Q: A tryptophan on one helix stands out in this site, on an antibiotic biosynthesis monooxygenase from a Steroidobacteraceae bacterium.

The target is: MYRIVWEYDVRPEQITQFEQVYSSEGLWAQFFRNSADYIGTELFRATGETRRYITLDRWRSRAAYEAFRKTFAADYAHLDEWCERLVEHERTLGVTDDGKD

The starting binder, a nanobody, is: EVQLVESGGGTVQPGGSLRLSCEVSGTPFSERLVGWDRQAPGKQRELVATIFIVAGAIYADSVKGRFAISRDKDKNTVYLEMNNLKPEDTAVYYCDVFEYDDDTGDSRHSWGQGTQVTVSS

This is the structural model for those sequences.
């Protein structure tokens, strides 16, 4: 299983829309479900914070994720660029790959 | 240069239907991502629906099951069929065209002037 962890500083006025878009049933999850190897996304709010969020994206393998990024590159860029209005900063905290699945 | 002309807005009662149209020119339409955003008074602009190049269509949760996006490549037109309209759907609706260059990674959005949709009794 391949896991990608992202951290976001969300614009205060965009918190409601950010939570909807980045939820397990949101726009990113809808988009990623175009791959059978996408497992899911979990959205967390940092304890004691009003606008800091973490997502955990789970894929069956690193190769599956990389193939998705290549195949859907323009589609990914479209949603990603639109989503820039929701956040002040985003960064990858890291990836884990346990080689299972 | 890209030109976008939205039409089909208007005033309807709750539960009503509208069909928005956006005619796109000045770009190879079949090679572009197209969609609809909206902005209500005092609210932030939000994505309503988009048609991806490779992936299918996606919808905001608030409109899923009620709105349908489609395109007609022969007419260079994208449509938004809006059914079971609610007062919270009141907004200016904007057509959005996204250009992306695979080779450089450069991107550009273009938006039209918008068309007003008002849902009131």
């Amino acid at each position: 299983m391949y896991r990608i962890v992202w951290e976001y500083d969300v614009r205060p006025e965009q918190i409601t829309q950010f939570e909807q878009v980045y939820s397990s049933e949101g726009l990113w999850a809808q988009f990623f479900r175009n791959s059978a190897d996408y497992i899911g996304t979990e959205l967390f709010r940092a304890t004691g914070e009003t606008r800091r969020y973490i997502t955990l994206d789970r894929w069956r393998s690193r190769a599956a994720y990389e193939a998705f990024r290549k195949t859907f590159a323009a589609d990914y860029a479209h949603l990603d660029e639109w989503c820039e209005r929701l956040v002040e900063h985003e960064r990858t905290l890291g990836v884990t790959d346990d080689g299972k699945d | 240069e890209v030109q976008l002309v939205e039409s089909g807005g208007g005033t309807v009662q709750p539960g009503g239907s509208l069909r928005l149209s956006c005619e796109v020119s000045g770009t190879p339409f079949s090679e572009r991502l197209v969609g609809w955003d909206r902005q209500a008074p005092g609210k932030q602009r939000e994505l309503v629906a988009t048609i991806f190049i490779v992936a299918g269509a996606i919808y905001a949760d608030s409109v899923k099951g009620r709105f349908a996006i489609s395109r007609d490549k022969d007419k260079n037109t994208v449509y938004l069929e809006m059914n079971n309209l609610k007062p919270e759907d009141t907004a200016v609706y904007y057509c959005d065209v996204f250009e992306y260059d695979d080779d450089t990674g450069d991107s550009r959005h273009s938006w039209g002037q918008g068309t007003q949709v008002t849902v009131s009794s």

How do they meet?

A: The binder's framework Asp37 and Leu47 meet that tryptophan, Trp82, while its CDR loops lie against the target's helices. Numbering is sequential along each chain, with no antibody scheme. All structures and changes in binding here are computed, not measured.

Q: The first step is S107I, in CDR3, where Ser107 hydrogen-bonds to the target's Glu81. If built, would this variant beat the starting design at binding?

A: Probably not; it is predicted to fall short. Ile107 only grazes Glu81, and framework hydrogen bonds to the target's Trp82 and Gln17 disappear. A hydrocarbon side chain probably makes a poor partner for the carboxylate.

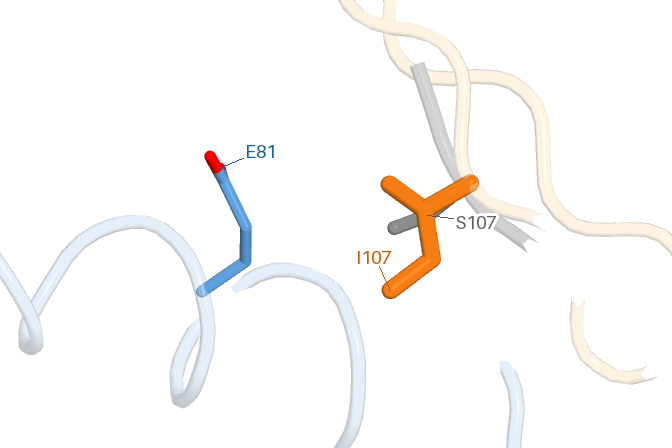
S107I beside the target's Glu81, with the old side chain gray, the new one orange and target residues blue. These views use one predicted model apiece and draw its polar contacts as dashes; a bond that most other predictions lack is treated as absent in the text.

Q: In CDR1, Leu33 rests against the target's Ala74, Asp75 and His78. Is binding preserved with L33N?

A: Preserved and greatly improved, by prediction. Asn33 hydrogen-bonds to Asp75 and His78, and the binder shifts, bringing its Phe52 against the target's Leu79. A compact amide seems to suit this polar patch better than leucine. This becomes the running best.

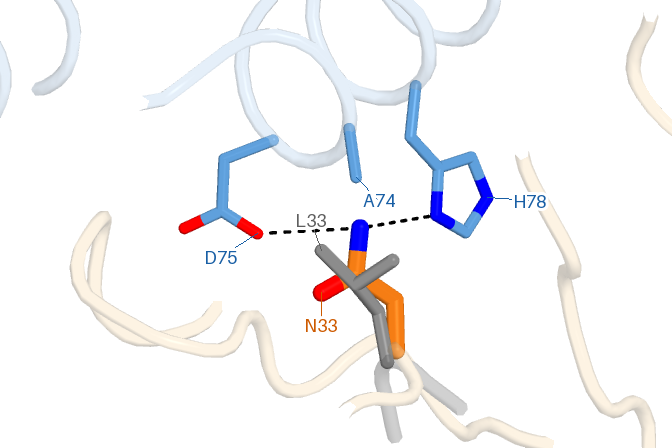
L33N with the target's Ala74, Asp75 and His78.

Q: Val54 in CDR2 touches the target's Phe31, Asn34 and Phe72, with a backbone hydrogen bond to Asp75. Would V54R tighten or loosen the grip?

A: Tighten it, the prediction says. The pose shifts, and Arg54 keeps Phe72 and Asp75 while lying along the target's Thr71 and hydrogen-bonding to its backbone. That longer reach may explain the gain, as may renewed framework bonds to the target's Trp82 and Gln14. V54R is carried forward.

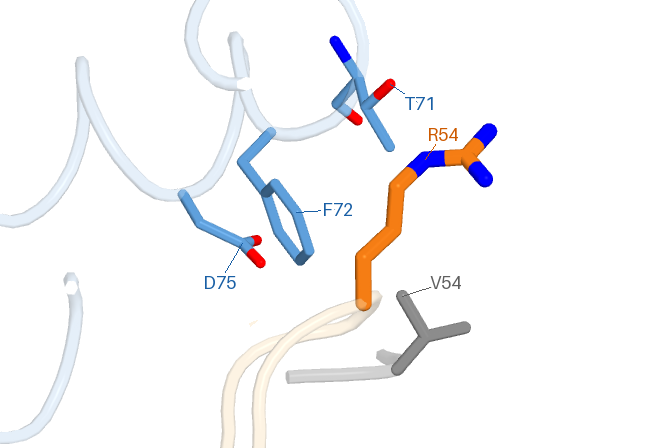
V54R with the target's Thr71, Phe72 and Asp75, the old binder laid onto the new pose.

Q: N33R replaces the asparagine bonded to the target's Asp75 and His78. True or false: the binder no longer binds as well as the running best.

A: True; predicted binding is far weaker. Arg33 forms a salt bridge with the target's Glu81 and contacts His78 and Trp82, but approaches the like-charged Arg85, and the binder sits differently. Its length and charge probably don't fit the previous arrangement. Asn33 stays.

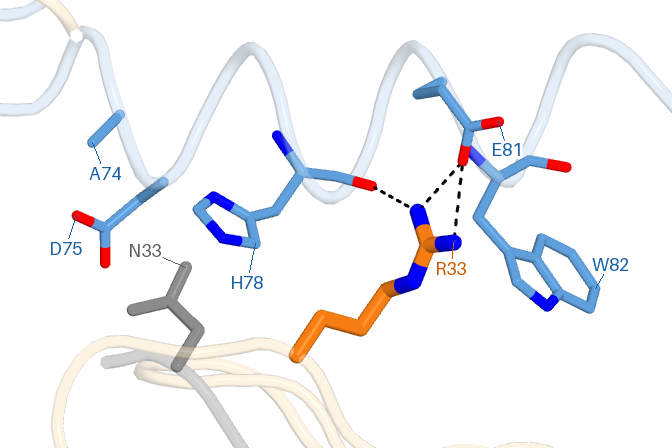
N33R with the target's Ala74, Asp75, His78, Glu81 and Trp82.

Q: Tyr59 in CDR2 makes a backbone hydrogen bond to the target's Gln30. Would a Y59S variant outdo the running best?

A: Probably not; it is expected to bind less well. Ser59 loses that bond and just brushes the target's Leu27, while framework contacts with Trp82, Glu13 and Gln14 drop away. Serine has the same backbone, so the ring may help by positioning this stretch.

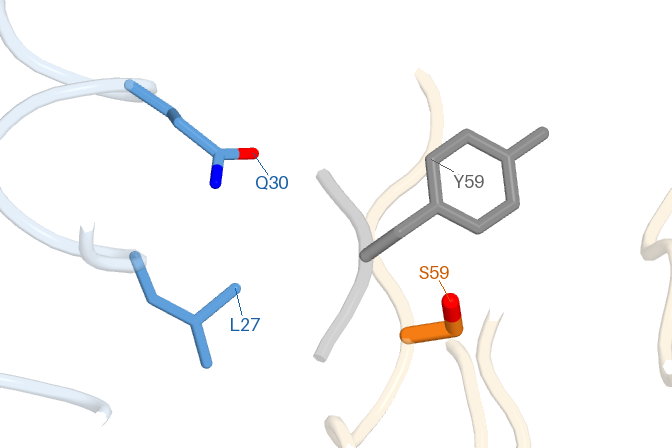
Y59S with the target's Leu27 and Gln30.

Q: Ala55, also in CDR2, nestles against the target's Phe31, Asn34 and Phe72, its backbone bonded to Asp75. Does binding survive A55E intact?

A: No, it is sharply reduced in the prediction. Glu55 finds no lasting contact with the target, and several framework contacts go too. A larger, charged side chain probably cannot fit between aromatic rings with an aspartate nearby.

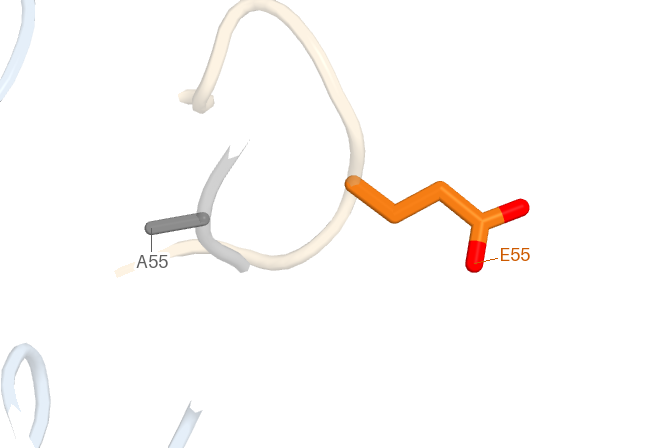
A55E, the old binder laid onto the new pose, with no target residue close enough to draw.

Q: Phe98 in CDR3 lies against the target's Ala77, His78 and Glu81. Does F98G strengthen or weaken the hold?

A: It strengthens the modelled hold, though Gly98 scarcely reaches His78. The binder's Asn33 trades its bonds to Asp75 and His78 for one to the target's Ala74 backbone. Its Leu47 gains a backbone bond to the target's Gln17, and its Phe52 regains Leu79. Removing the ring may let the surrounding interface settle. The running best is now L33N/V54R/F98G.

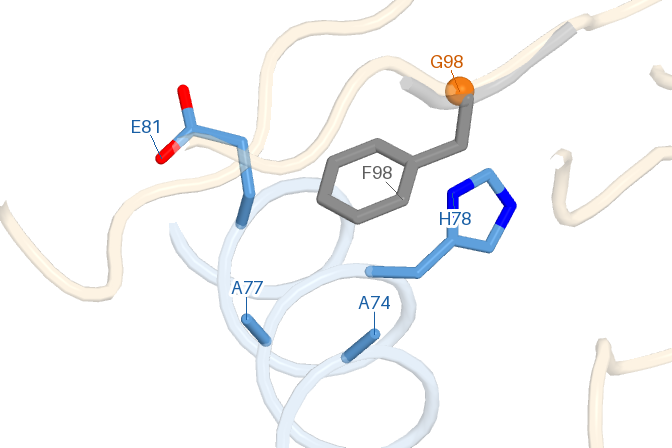
F98G with the target's Ala74, Ala77, His78 and Glu81.

Q: G98L replaces that glycine, with its faint touch on the target's His78. True or false: binding falls below the running best.

A: True, as computed. Leu98 contacts the target's Ala77 and His78, but the binder's Phe52 leaves Leu79 and its Ile53 loses a backbone bond to Asp75. Bulk here seems to cost more elsewhere than it gains locally.

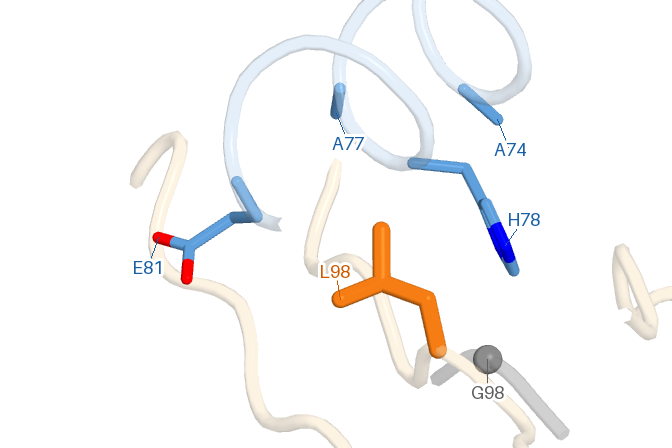
G98L with the target's Ala74, Ala77, His78 and Glu81.

Q: Suppose G98S were built from the same glycine. Would it beat the running best?

A: Probably not; they are predicted to be even. Ser98 hydrogen-bonds to the target's His78, while the same Phe52 and Ile53 contacts go. A small polar side chain may just repay its cost. Gly98 stays.

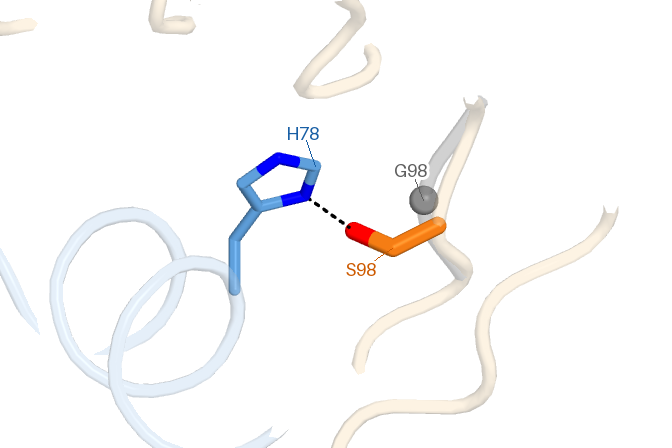
G98S with the target's His78.

Q: Ile53 in CDR2 bonds through its backbone to the target's Asp75. Is binding preserved with I53V?

A: Yes, predicted binding is essentially preserved. Val53 only skims Asp75, and the binder's Phe52 picks up the target's His78. The extra methyl group of isoleucine appears to matter little, and the running best is unchanged.

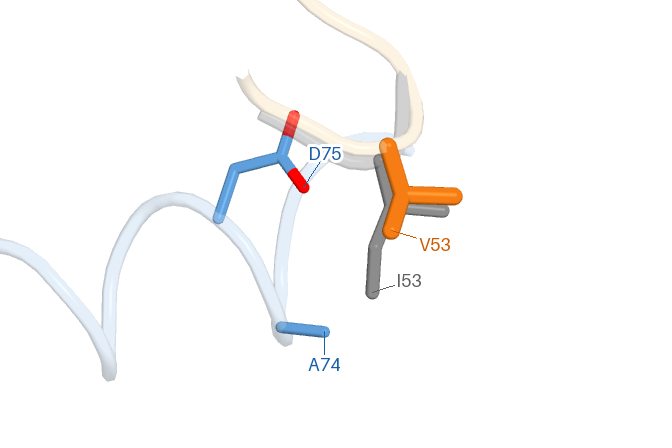
I53V with the target's Ala74 and Asp75.

Q: Tyr100 in CDR3 covers the target's Ala73, Ala74 and Ala77. Would Y100F tighten or loosen the grip?

A: Likely neither, by prediction. Phe100 covers the same alanines, suggesting that the hydroxyl adds little. Tyr100 is kept.

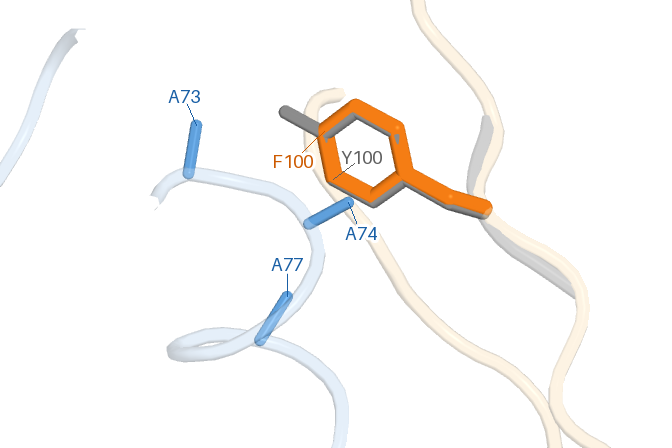
Y100F with the target's Ala73, Ala74 and Ala77.

Q: Asp96 in CDR3 is only just in reach of the target's His78 and Trp82. True or false: D96I leaves the binder weaker.

A: False; it is expected to bind about as well. Ile96 leans on His78, to which the binder's His109 gains a hydrogen bond, but its Glu46 loses the target's Gln17. These changes may cancel, and the substitution is not adopted.

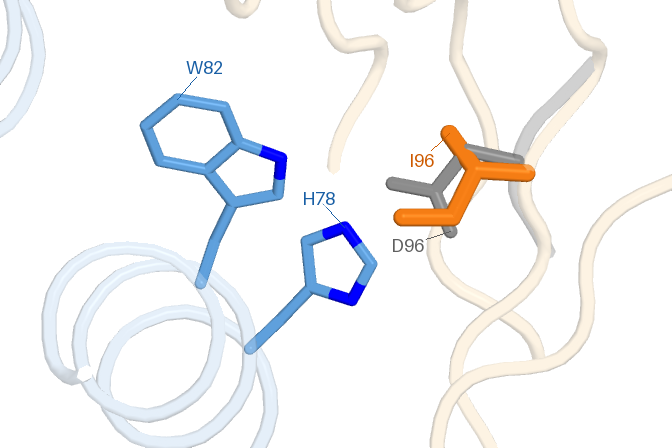
D96I with the target's His78 and Trp82.

Q: Thr50 in CDR2 grazes the target's His78. Would a T50Y variant bind better than the running best?

A: Probably not; its computed binding falls short. Tyr50 and the binder's Ser107 both hydrogen-bond to His78, yet Asn33 loses the target's Ala74 backbone and Glu46 loses Gln17. The ring may crowd the histidine's surroundings.

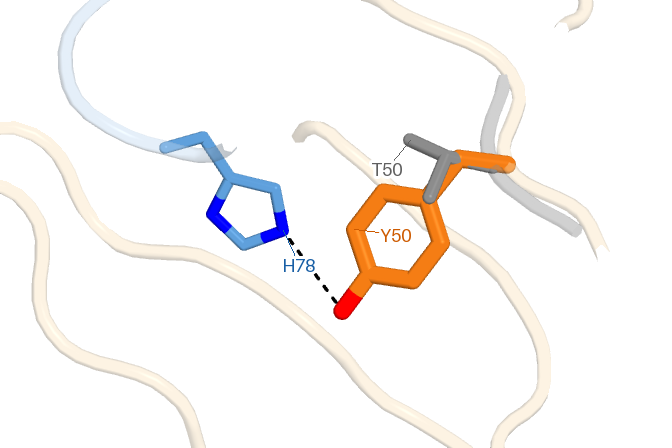
T50Y with the target's His78.

Q: Ile58 in CDR2 sits among the target's Leu27, Gln30, Phe31 and Leu79. Does binding hold up with I58V?

A: Yes, it is modelled as about the same. Val58 gives up Leu79 but keeps the others, which seems sufficient, and the binder's Lys64 gains a bond to the target's Glu25 backbone. Ile58 remains.

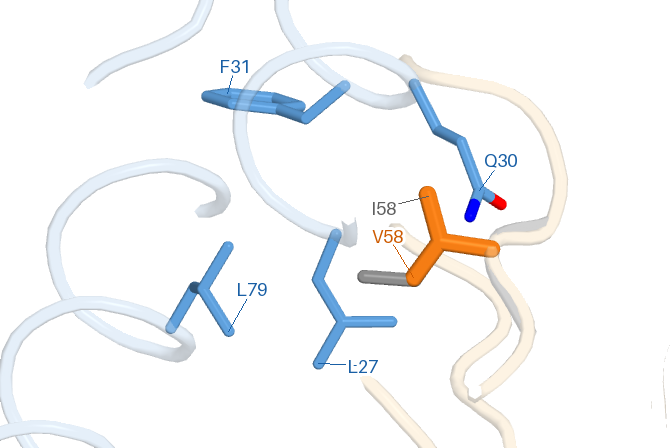
I58V with the target's Leu27, Gln30, Phe31 and Leu79.

Q: Y100M removes the ring lying over the target's Ala73, Ala74 and Ala77. Tighter or looser?

A: Neither, the prediction suggests. Met100 keeps only Ala74, so the contacts alone don't explain the tie; covering the whole patch may be unnecessary. The running best stands.

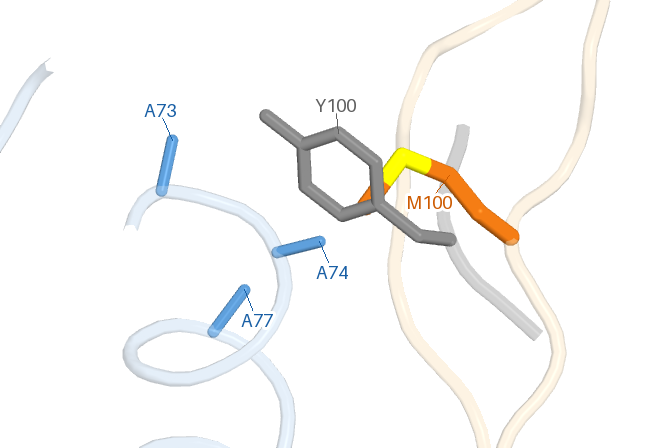
Y100M with the target's Ala73, Ala74 and Ala77.

Q: G98R puts arginine where glycine hardly meets the target's His78. True or false: it binds less well than the running best.

A: True, and by a large predicted margin. Arg98 makes a salt bridge with the target's Glu81 and bonds to the His78 backbone. However, the binder's Asn33, Asp37 and Ser107 lose contacts with Ala74, Trp82 and Ala77 respectively, and its Arg45 nears the target's Arg85. As with leucine and phenylalanine, size probably hinders close seating.

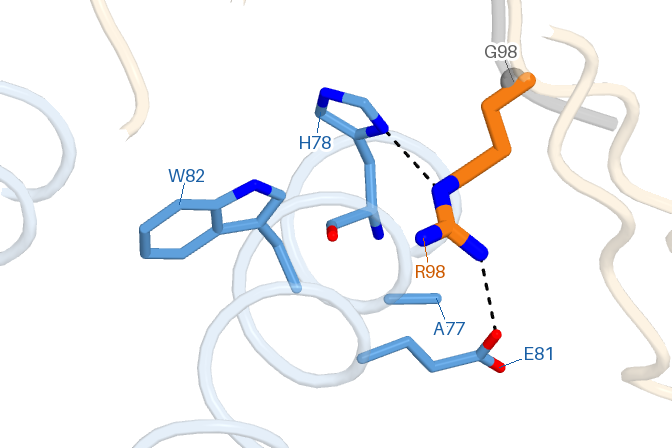
G98R with the target's Ala77, His78, Glu81 and Trp82.

Q: Which design is best overall?

A: L33N/V54R/F98G, which is predicted to bind far better than the start, with a confidently modelled interface.

Its sequence is: EVQLVESGGGTVQPGGSLRLSCEVSGTPFSERNVGWDRQAPGKQRELVATIFIRAGAIYADSVKGRFAISRDKDKNTVYLEMNNLKPEDTAVYYCDVGEYDDDTGDSRHSWGQGTQVTVSS

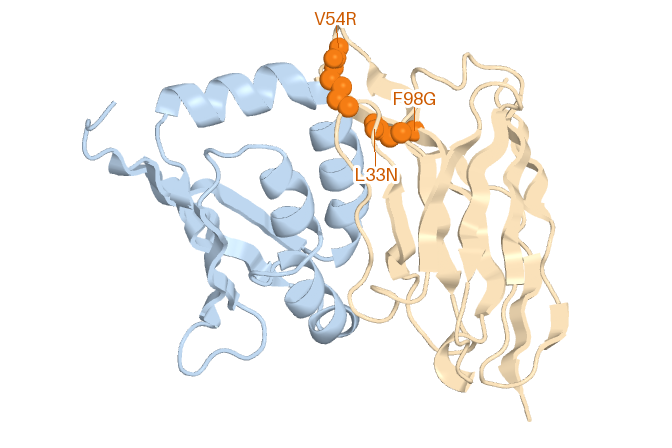
The final complex, target pale blue and binder pale orange, with side chains that differ from the start as orange spheres.

Q: What does this target want from a binder?

A: Facing the target's helix from Ala74 to His78, the predictions favor compact residues: asparagine at binder position 33, and glycine or serine at 98. In CDR2 they favor Arg54 reaching the target's Thr71, a small Ala55 against Phe31 and Phe72, and tyrosine over serine at 59, with backbone bonds to the target's Asp75 and Gln30. The binder's Phe52 and Ile58 supply hydrophobic contact, while its Asp37, Leu47 and His109 surround the target's Trp82. Binder positions 53, 58, 96 and 100 tolerate the hydrophobic replacements tried.

The predictions disfavor bulk at binder positions 50 and 98, arginine at 33, glutamate at 55 and, in the starting design, isoleucine at 107. Both variants whose new arginine forms a salt bridge to the target's Glu81 fare far worse, so an attractive new contact has to be weighed against what it displaces.